# Mutating a nanobody against a Stappiaceae Tat pathway signal sequence domain protein

Target: MRFSQIAAAYATALLMAGTAPAQSQQETPHISLELNKLEASGTACRLSFVMENRSSQDIDAASYEIVVFGKNDVINQMSVFDFGVLPQDKTIVRQFELSNLTCEGTGKLLINGPAGCSTEFVSGHCTTPLSLQSQTSVSLIQ

Starting nanobody, numbered sequentially along the chain: DVQLQASGGGSVQAGGSLRLSCVASQNISIFGTMGWYRQVPGSQRERVALIYGDYTKYAGSVEGRFTISRDNAKNSIYLQMNNLKPEDSAVYYCRAIKGKVYWGQGTQVTVSS

Structure prediction before any mutation:
């Protein structure tokens, strides 16, 4: 008996089995949204978000209703943040300024839900789940 | 509160051109993304063009034919539409975001063969 006959048949089967299970577990579509930096801007606070679109489609008009809390867990403001276009497989930075709150006075941010969604207009961000992170002392929650 | 006024629609033969205008009631420098969307009856509104600062993006079906621009001094964005096709016939809406989502009233574009 020679190893060549057995190796050819088994190599084909092993390659087929090894590829299918791993790919299915890594393919859950999502948007990664990271609060990366806070910067004082006079009496305001500039927020930098780092985003990745890890979904199967370009996202053209990503906007979210965000509730900004002060340090005492009291709502400071609620506003729609426009993250705009999120191309597939691209890292994008978007910046926003909180004009009524200092960085030191900012407690946490709640992503209250997608904005600009209706029965007349559904964008990819309306149905694509978020994965949230913060590199700062300010929590980013949903 | 912000009002968006879209205009410049009309009827044109295939291969023709139109320029849409959207005038805001406030200084447009306060907005992040602004853009043009279109809707045919019975369908969802679809993105045509977006502008964010100097960044622009187009739907694949209009790329190379349509150009979005902004003029902060006139509080306006524009959509220059060249080489129009019957498939471009729709109601066109401008959209802007600042704290809320604002839509203009539509302007009808009709392209005949």
């Amino acid at each position: 008996m020679r190893f060549s006959q057995i190796a050819a048949a088994y190599a084909t089967a092993l390659l087929m089995a090894g590829t299918a299970p791993a790919q299915s577990q890594q393919e859950t579509p999502h948007i990664s949204l990271e609060l990366n930096k806070l910067e004082a801007s006079g009496t305001a606070c500039r927020l930098s978000f780092v985003m990745e679109n890890r979904s199967s489609q370009d996202i053209d008009a990503a906007s979210y209703e965000i509730v900004v809390f002060g340090k005492n867990d009291v709502i400071n403001q609620m506003s729609v943040f426009d993250f705009g276009v999120l191309p597939q497989d691209k890292t994008i930075v978007r910046q926003f300024e909180l004009s009524n709150l200092t960085c030191e006075g900012t407690g946490k941010l709640l992503i209250n839900g997608p904005a600009g969604c209706s029965t007349e207009f559904v964008s990819g961000h309306c149905t694509t789940p978020l994965s949230l992170q913060s590199q700062t002392s300010v929590s980013l929650i949903q | 509160d912000v009002q968006l006024q879209a205009s410049g629609g009309g009827s044109v033969q295939a291969g023709g051109s139109l320029r849409l205008s959207c005038v805001a009631s406030q200084n447009i420098s306060i907005f992040g993304t602004m853009g043009w969307y279109r809707q045919v009856p019975g369908s969802q509104r679809e993105r045509v063009a977006l502008i964010y600062g100097d960044y622009t993006k187009y739907a694949g079906s209009v790329e190379g034919r349509f150009t979005i621009s902004r003029d902060n001094a006139k509080n306006s964005i524009y959509l220059q539409m060249n080489n129009l096709k019957p498939e471009d016939s729709a109601v066109y809406y401008c959209r802007a975001i600042k704290g809320k989502v604002y839509w203009g009233q539509g302007t009808q574009v009709t392209v005949s063969s």

All structures and binding changes here are computed predictions, not laboratory measurements.

## Step 1

Problem: Is the p.Lys57Gly, p.Ile97Leu variant worth synthesizing, judging by its predicted binding?

Solution: No, it is predicted to bind far worse, so the starting design remains the parent sequence. The nanobody's Lys57, in CDR2, forms salt bridges with target Asp58 and Asp60, which glycine cannot make. Its Ile97, in CDR3, rests against target Asp82. The variant has no reliable placement, and either mutation could be responsible.

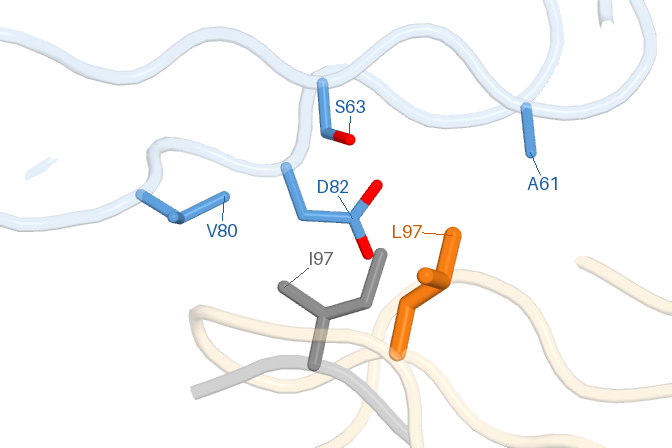
p.Ile97Leu near target Val80 and Asp82, with the old side chain gray, the new orange and target residues blue. These views use one predicted model apiece and draw its polar contacts as dashes; the text counts only contacts that most of the models share.

## Step 2

Problem: Would you expect p.Gly32Ala, p.Ile97Asp and p.Val101Ile to help the nanobody engage the target?

Solution: No, they are expected to hinder engagement. Gly32 in CDR1 grazes target Asp82, and Val101 in CDR3 lies against target Gly116. Both grow, while Asp97 would bring a negative charge beside Asp82. Crowding or repulsion may explain the uncertain docking.

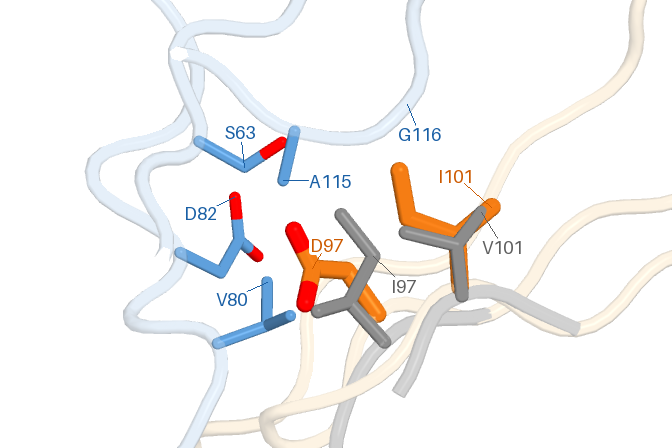
p.Ile97Asp and p.Val101Ile overlaid on the parent pose, near target Asp82 and Gly116.

## Step 3

Problem: With p.Tyr52Asp, p.Arg95Leu and p.Gly99Met, would you predict a stronger or weaker binder?

Solution: Much weaker, by prediction. The CDR2 ring of Tyr52 leans on target Arg94, and aspartate offers opposite charge but little packing surface. In CDR3, Arg95 brushes target Ala61, Ser63, Gly116 and Phe121, while Gly99 hydrogen-bonds to target Val80, backbone to backbone. No dependable complex emerges to separate the effects.

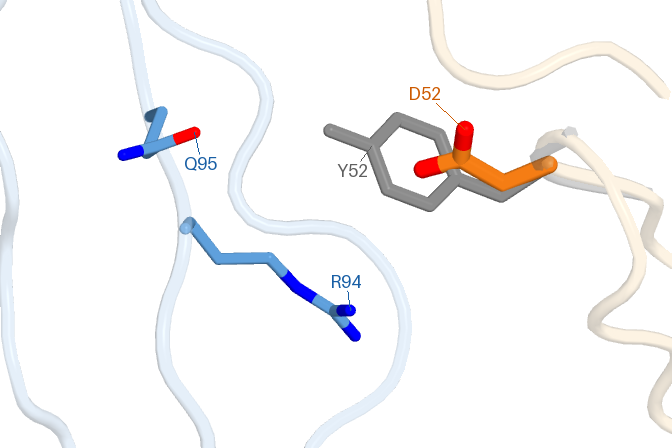
p.Tyr52Asp overlaid on the parent pose, near target Arg94 and Gln95.

## Step 4

Problem: Is the p.Leu50Phe, p.Ile97Leu, p.Gly99Pro variant worth making?

Solution: No, its predicted binding is far worse. Leu50 in CDR2 sits against target Asp60 and Val85, where a ring may be too bulky. Leu97 reshapes the contact with target Asp82. Proline lacks an amide hydrogen and could upset the backbone pairing with target Val80, though the variant's position is unresolved.

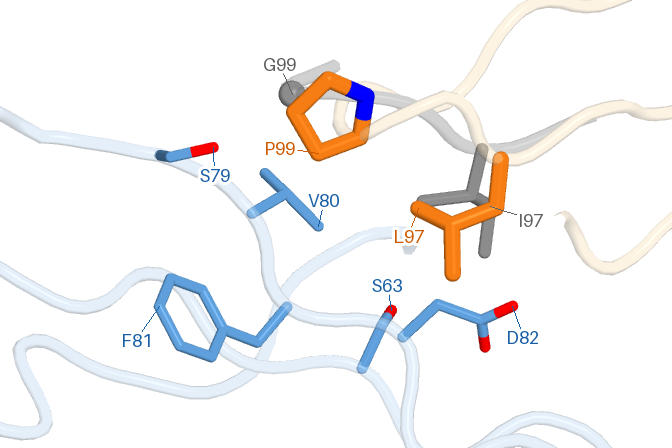
p.Ile97Leu and p.Gly99Pro overlaid on the parent pose, near target Val80 and Asp82.

## Step 5

Problem: Should p.Tyr55His and p.Gly99Phe improve engagement?

Solution: No, they are expected to hinder it. Tyr55 in CDR2 covers target Val85, and the more polar histidine may suit that hydrophobic side chain less. Phe99 adds bulk beside the target's Val80 strand. Without a trustworthy pose, both explanations are tentative.

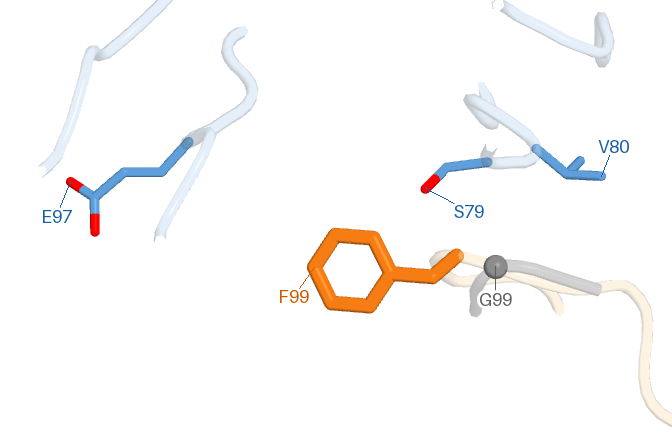
p.Gly99Phe near target Ser79 and Val80.

## Step 6

Problem: Are p.Thr33Asn, p.Gly53Arg and p.Gly99Asn predicted to give a stronger or weaker binder?

Solution: Weaker, the model predicts, with no settled pose. Thr33 in CDR1 hydrogen-bonds to target Asp82 through both backbone and side chain, a geometry asparagine may not reproduce. Arg53 puts a large charged group at a CDR2 position without lasting target contact. Asn99 could in principle keep the backbone bond to target Val80.

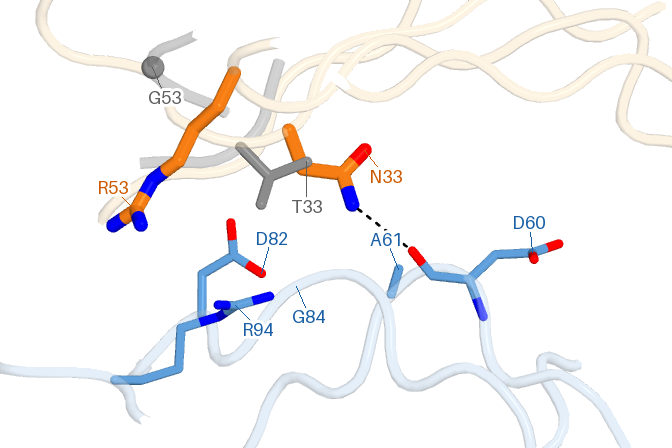
p.Thr33Asn and p.Gly53Arg near target Asp60, Asp82 and Arg94.

## Step 7

Problem: Going by computed affinity, is the p.Tyr55Gly, p.Gly99Leu variant worth synthesizing?

Solution: No, it is expected to bind far worse. Gly55 leaves no side chain to cover target Val85, and Leu99 adds a branched hydrophobic group beside target Val80. Either might account for the failure to dock convincingly.

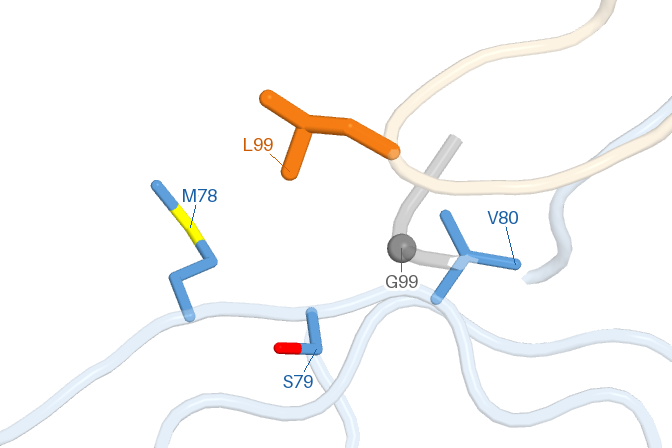
p.Gly99Leu near target Met78, Ser79 and Val80.

## Step 8

Problem: Would you expect p.Thr33Asp, p.Tyr55Met and p.Lys57Ile to aid engagement?

Solution: No, they are predicted to hinder it greatly. Met55 could still pack against target Val85, but Asp33 would face the like-charged target Asp82, and Ile57 cannot form salt bridges with target Asp58 and Asp60. The placement is unreliable, but poor charge matching is a plausible cause.

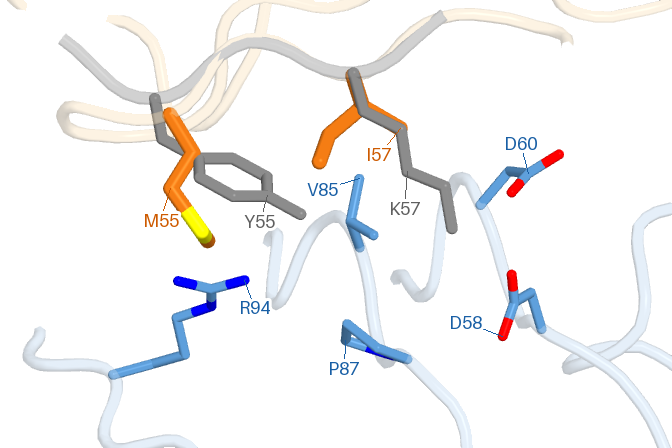
p.Lys57Ile and p.Tyr55Met overlaid on the parent pose, near target Asp58, Asp60 and Val85.

## Step 9

Problem: After p.Tyr52Gly, p.Arg95Val and p.Gly99Pro, would you expect a stronger or weaker binder?

Solution: Weaker, as modelled. The ring against target Arg94 disappears, Val95 shortens a side chain with several light contacts, and proline constrains the backbone that pairs with target Val80. No clear binding mode shows which matters most.

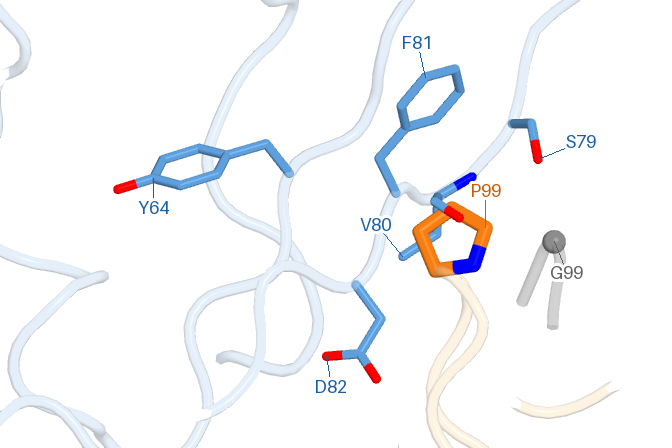
p.Gly99Pro overlaid on the parent pose, near target Ser79, Val80 and Phe81.

## Step 10

Problem: Does the p.Tyr52Lys, p.Ile97Thr variant merit synthesis?

Solution: No, its modelled binding is far worse and its docking uncertain. Lys52 would replace a ring with a positive charge beside target Arg94, inviting repulsion. Thr97 keeps isoleucine's branching but offers less surface to target Asp82.

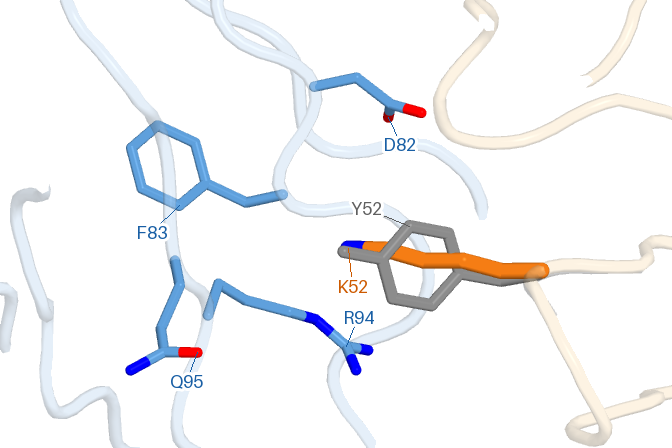
p.Tyr52Lys overlaid on the parent pose, near target Asp82 and Arg94.

## Step 11

Problem: Should p.Thr33Met, p.Tyr55Leu and p.Ile97Ala help the nanobody engage?

Solution: No, they are predicted to hinder it severely. Met33 lacks the hydroxyl that bonds to target Asp82, and Ala97 shrinks the packing against that same residue. Leu55 stays hydrophobic for target Val85. Weakened contact around Asp82 could explain why no credible pose appears.

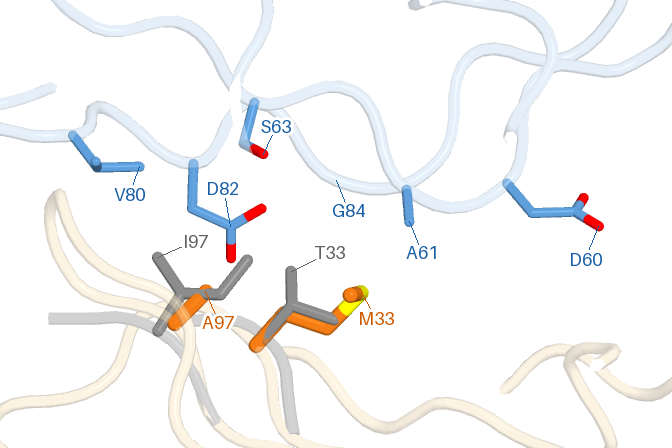
p.Thr33Met and p.Ile97Ala overlaid on the parent pose, near target Ala61, Val80 and Asp82.

## Step 12

Problem: With p.Leu50Ile and p.Gly99Asn, would you predict a stronger or weaker binder?

Solution: Stronger, by prediction, and this variant becomes the parent sequence. Ile50 stays against target Asp60 but loses leucine's contact with target Val85. Asn99 keeps the backbone bond to target Val80, suggesting that it was not by itself the trouble in step 6. These contacts do not explain the gain, and neither mutation can claim it alone.

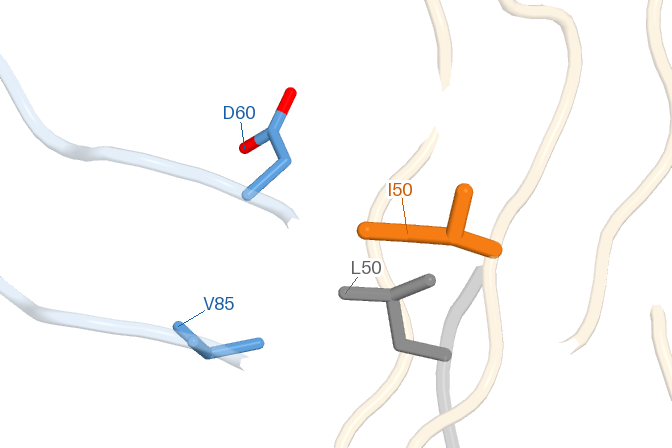
p.Leu50Ile near target Asp60 and Val85.

## Step 13

Problem: Does predicted binding make it worthwhile to add p.Tyr52Phe, p.Tyr55Leu and p.Lys98Gln?

Solution: Yes, predicted binding is far better, and all three join the parent sequence. In the previous parent, Tyr52 packs against target Gly84 and Arg94 and hydrogen-bonds to Arg94. Phe52 keeps only the packing, so the hydroxyl appears dispensable. Leu55 still covers target Val85, which the nanobody's Lys57 now also contacts. Gln98 in CDR3, like the lysine before it, merely skims target Val80. A snugger fit around Val85 may contribute, but no mutation is isolated.

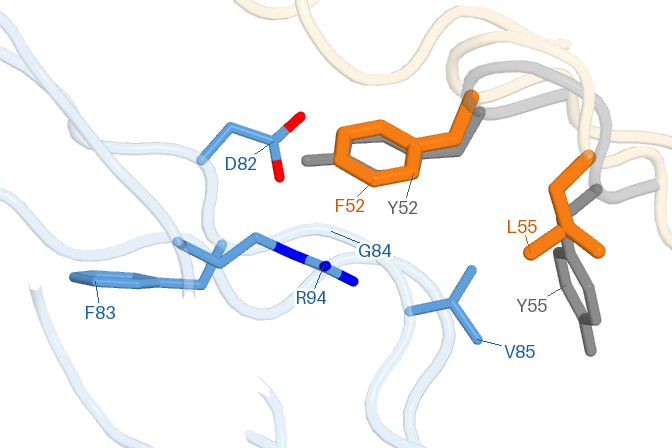
p.Tyr52Phe and p.Tyr55Leu near target Gly84, Val85 and Arg94.

## Step 14

Problem: Would you expect p.Ile50Phe and p.Leu55Phe to improve engagement?

Solution: No, they are expected to hinder it greatly, so the parent sequence stays. Ile50 meets target Asp60 and Leu55 meets target Val85. Two rings might crowd these loop residues, though the pose is too doubtful to tell. Position 55 has already accommodated tyrosine, so suspicion leans toward Phe50, also present in step 4.

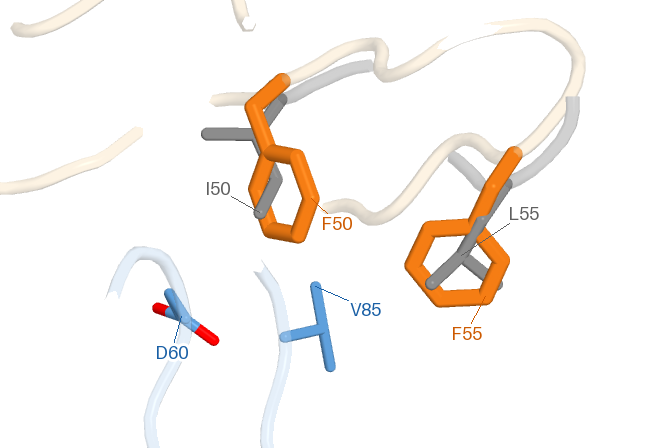
p.Ile50Phe and p.Leu55Phe overlaid on the parent pose, near target Asp60 and Val85.

## Step 15

Problem: Would you expect p.Lys57Ser, p.Gln98Leu and p.Asn99Leu to make a stronger or weaker binder?

Solution: Much weaker, the model predicts, and none is kept. Serine is short and uncharged, so it cannot replace Lys57's salt bridges to target Asp58 and Asp60, and probably misses target Val85. The leucines replace polar side chains beside target Val80. With no convincing complex, blame cannot be assigned.

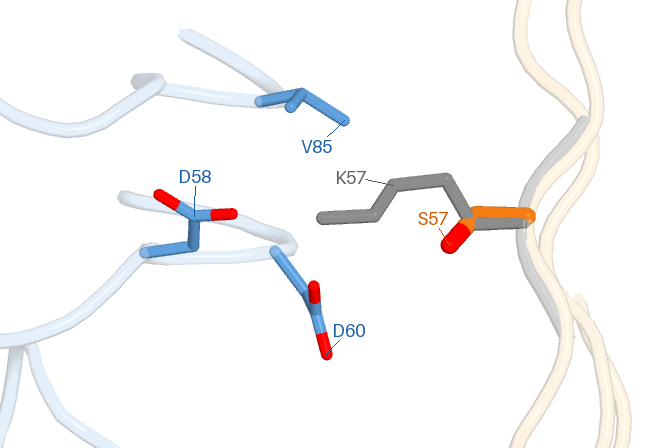
p.Lys57Ser overlaid on the parent pose, near target Asp58, Asp60 and Val85.

## What this target wants

The best design carries p.Leu50Ile, p.Tyr52Phe, p.Tyr55Leu, p.Lys98Gln and p.Gly99Asn. It has a confidently modelled interface and is predicted to bind far better than the start.

Final sequence: DVQLQASGGGSVQAGGSLRLSCVASQNISIFGTMGWYRQVPGSQRERVAIIFGDLTKYAGSVEGRFTISRDNAKNSIYLQMNNLKPEDSAVYYCRAIQNKVYWGQGTQVTVSS

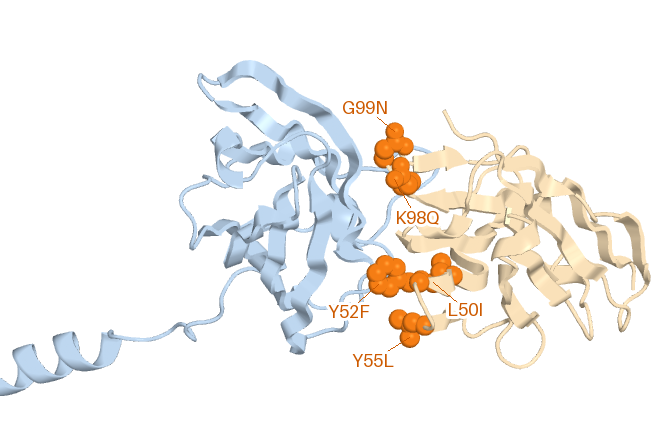
The final complex, with the target pale blue, the nanobody pale orange and side chains differing from the start as orange spheres.

The predictions favor positive charge at the target's acidic loops: nanobody Lys57 pairs with Asp58 and Asp60, Arg47 with Asp60, and Arg45 with Glu120. The framework, never mutated here, also sets Tyr37 and Trp103 against target Phe121 and bonds Gln44 to the backbone of target Thr119.

Along the target's strands, they favor Thr33's hydroxyl and Ile97's packing at Asp82, an aromatic ring at position 52 against Gly84 and Arg94, and asparagine or glycine at 99 for backbone pairing with Val80. Aliphatic side chains suit the loops, with Ile50 at target Asp60, Leu55 at Val85 and Val101 at Ala115 and Gly116.

Because mutations always come in groups, the cautions are inferences. The predictions disfavor replacing Thr33, Lys57 or Ile97, placing like charges opposite target Asp82 or Arg94, putting phenylalanine at 50, and putting proline or large hydrophobic residues at 99.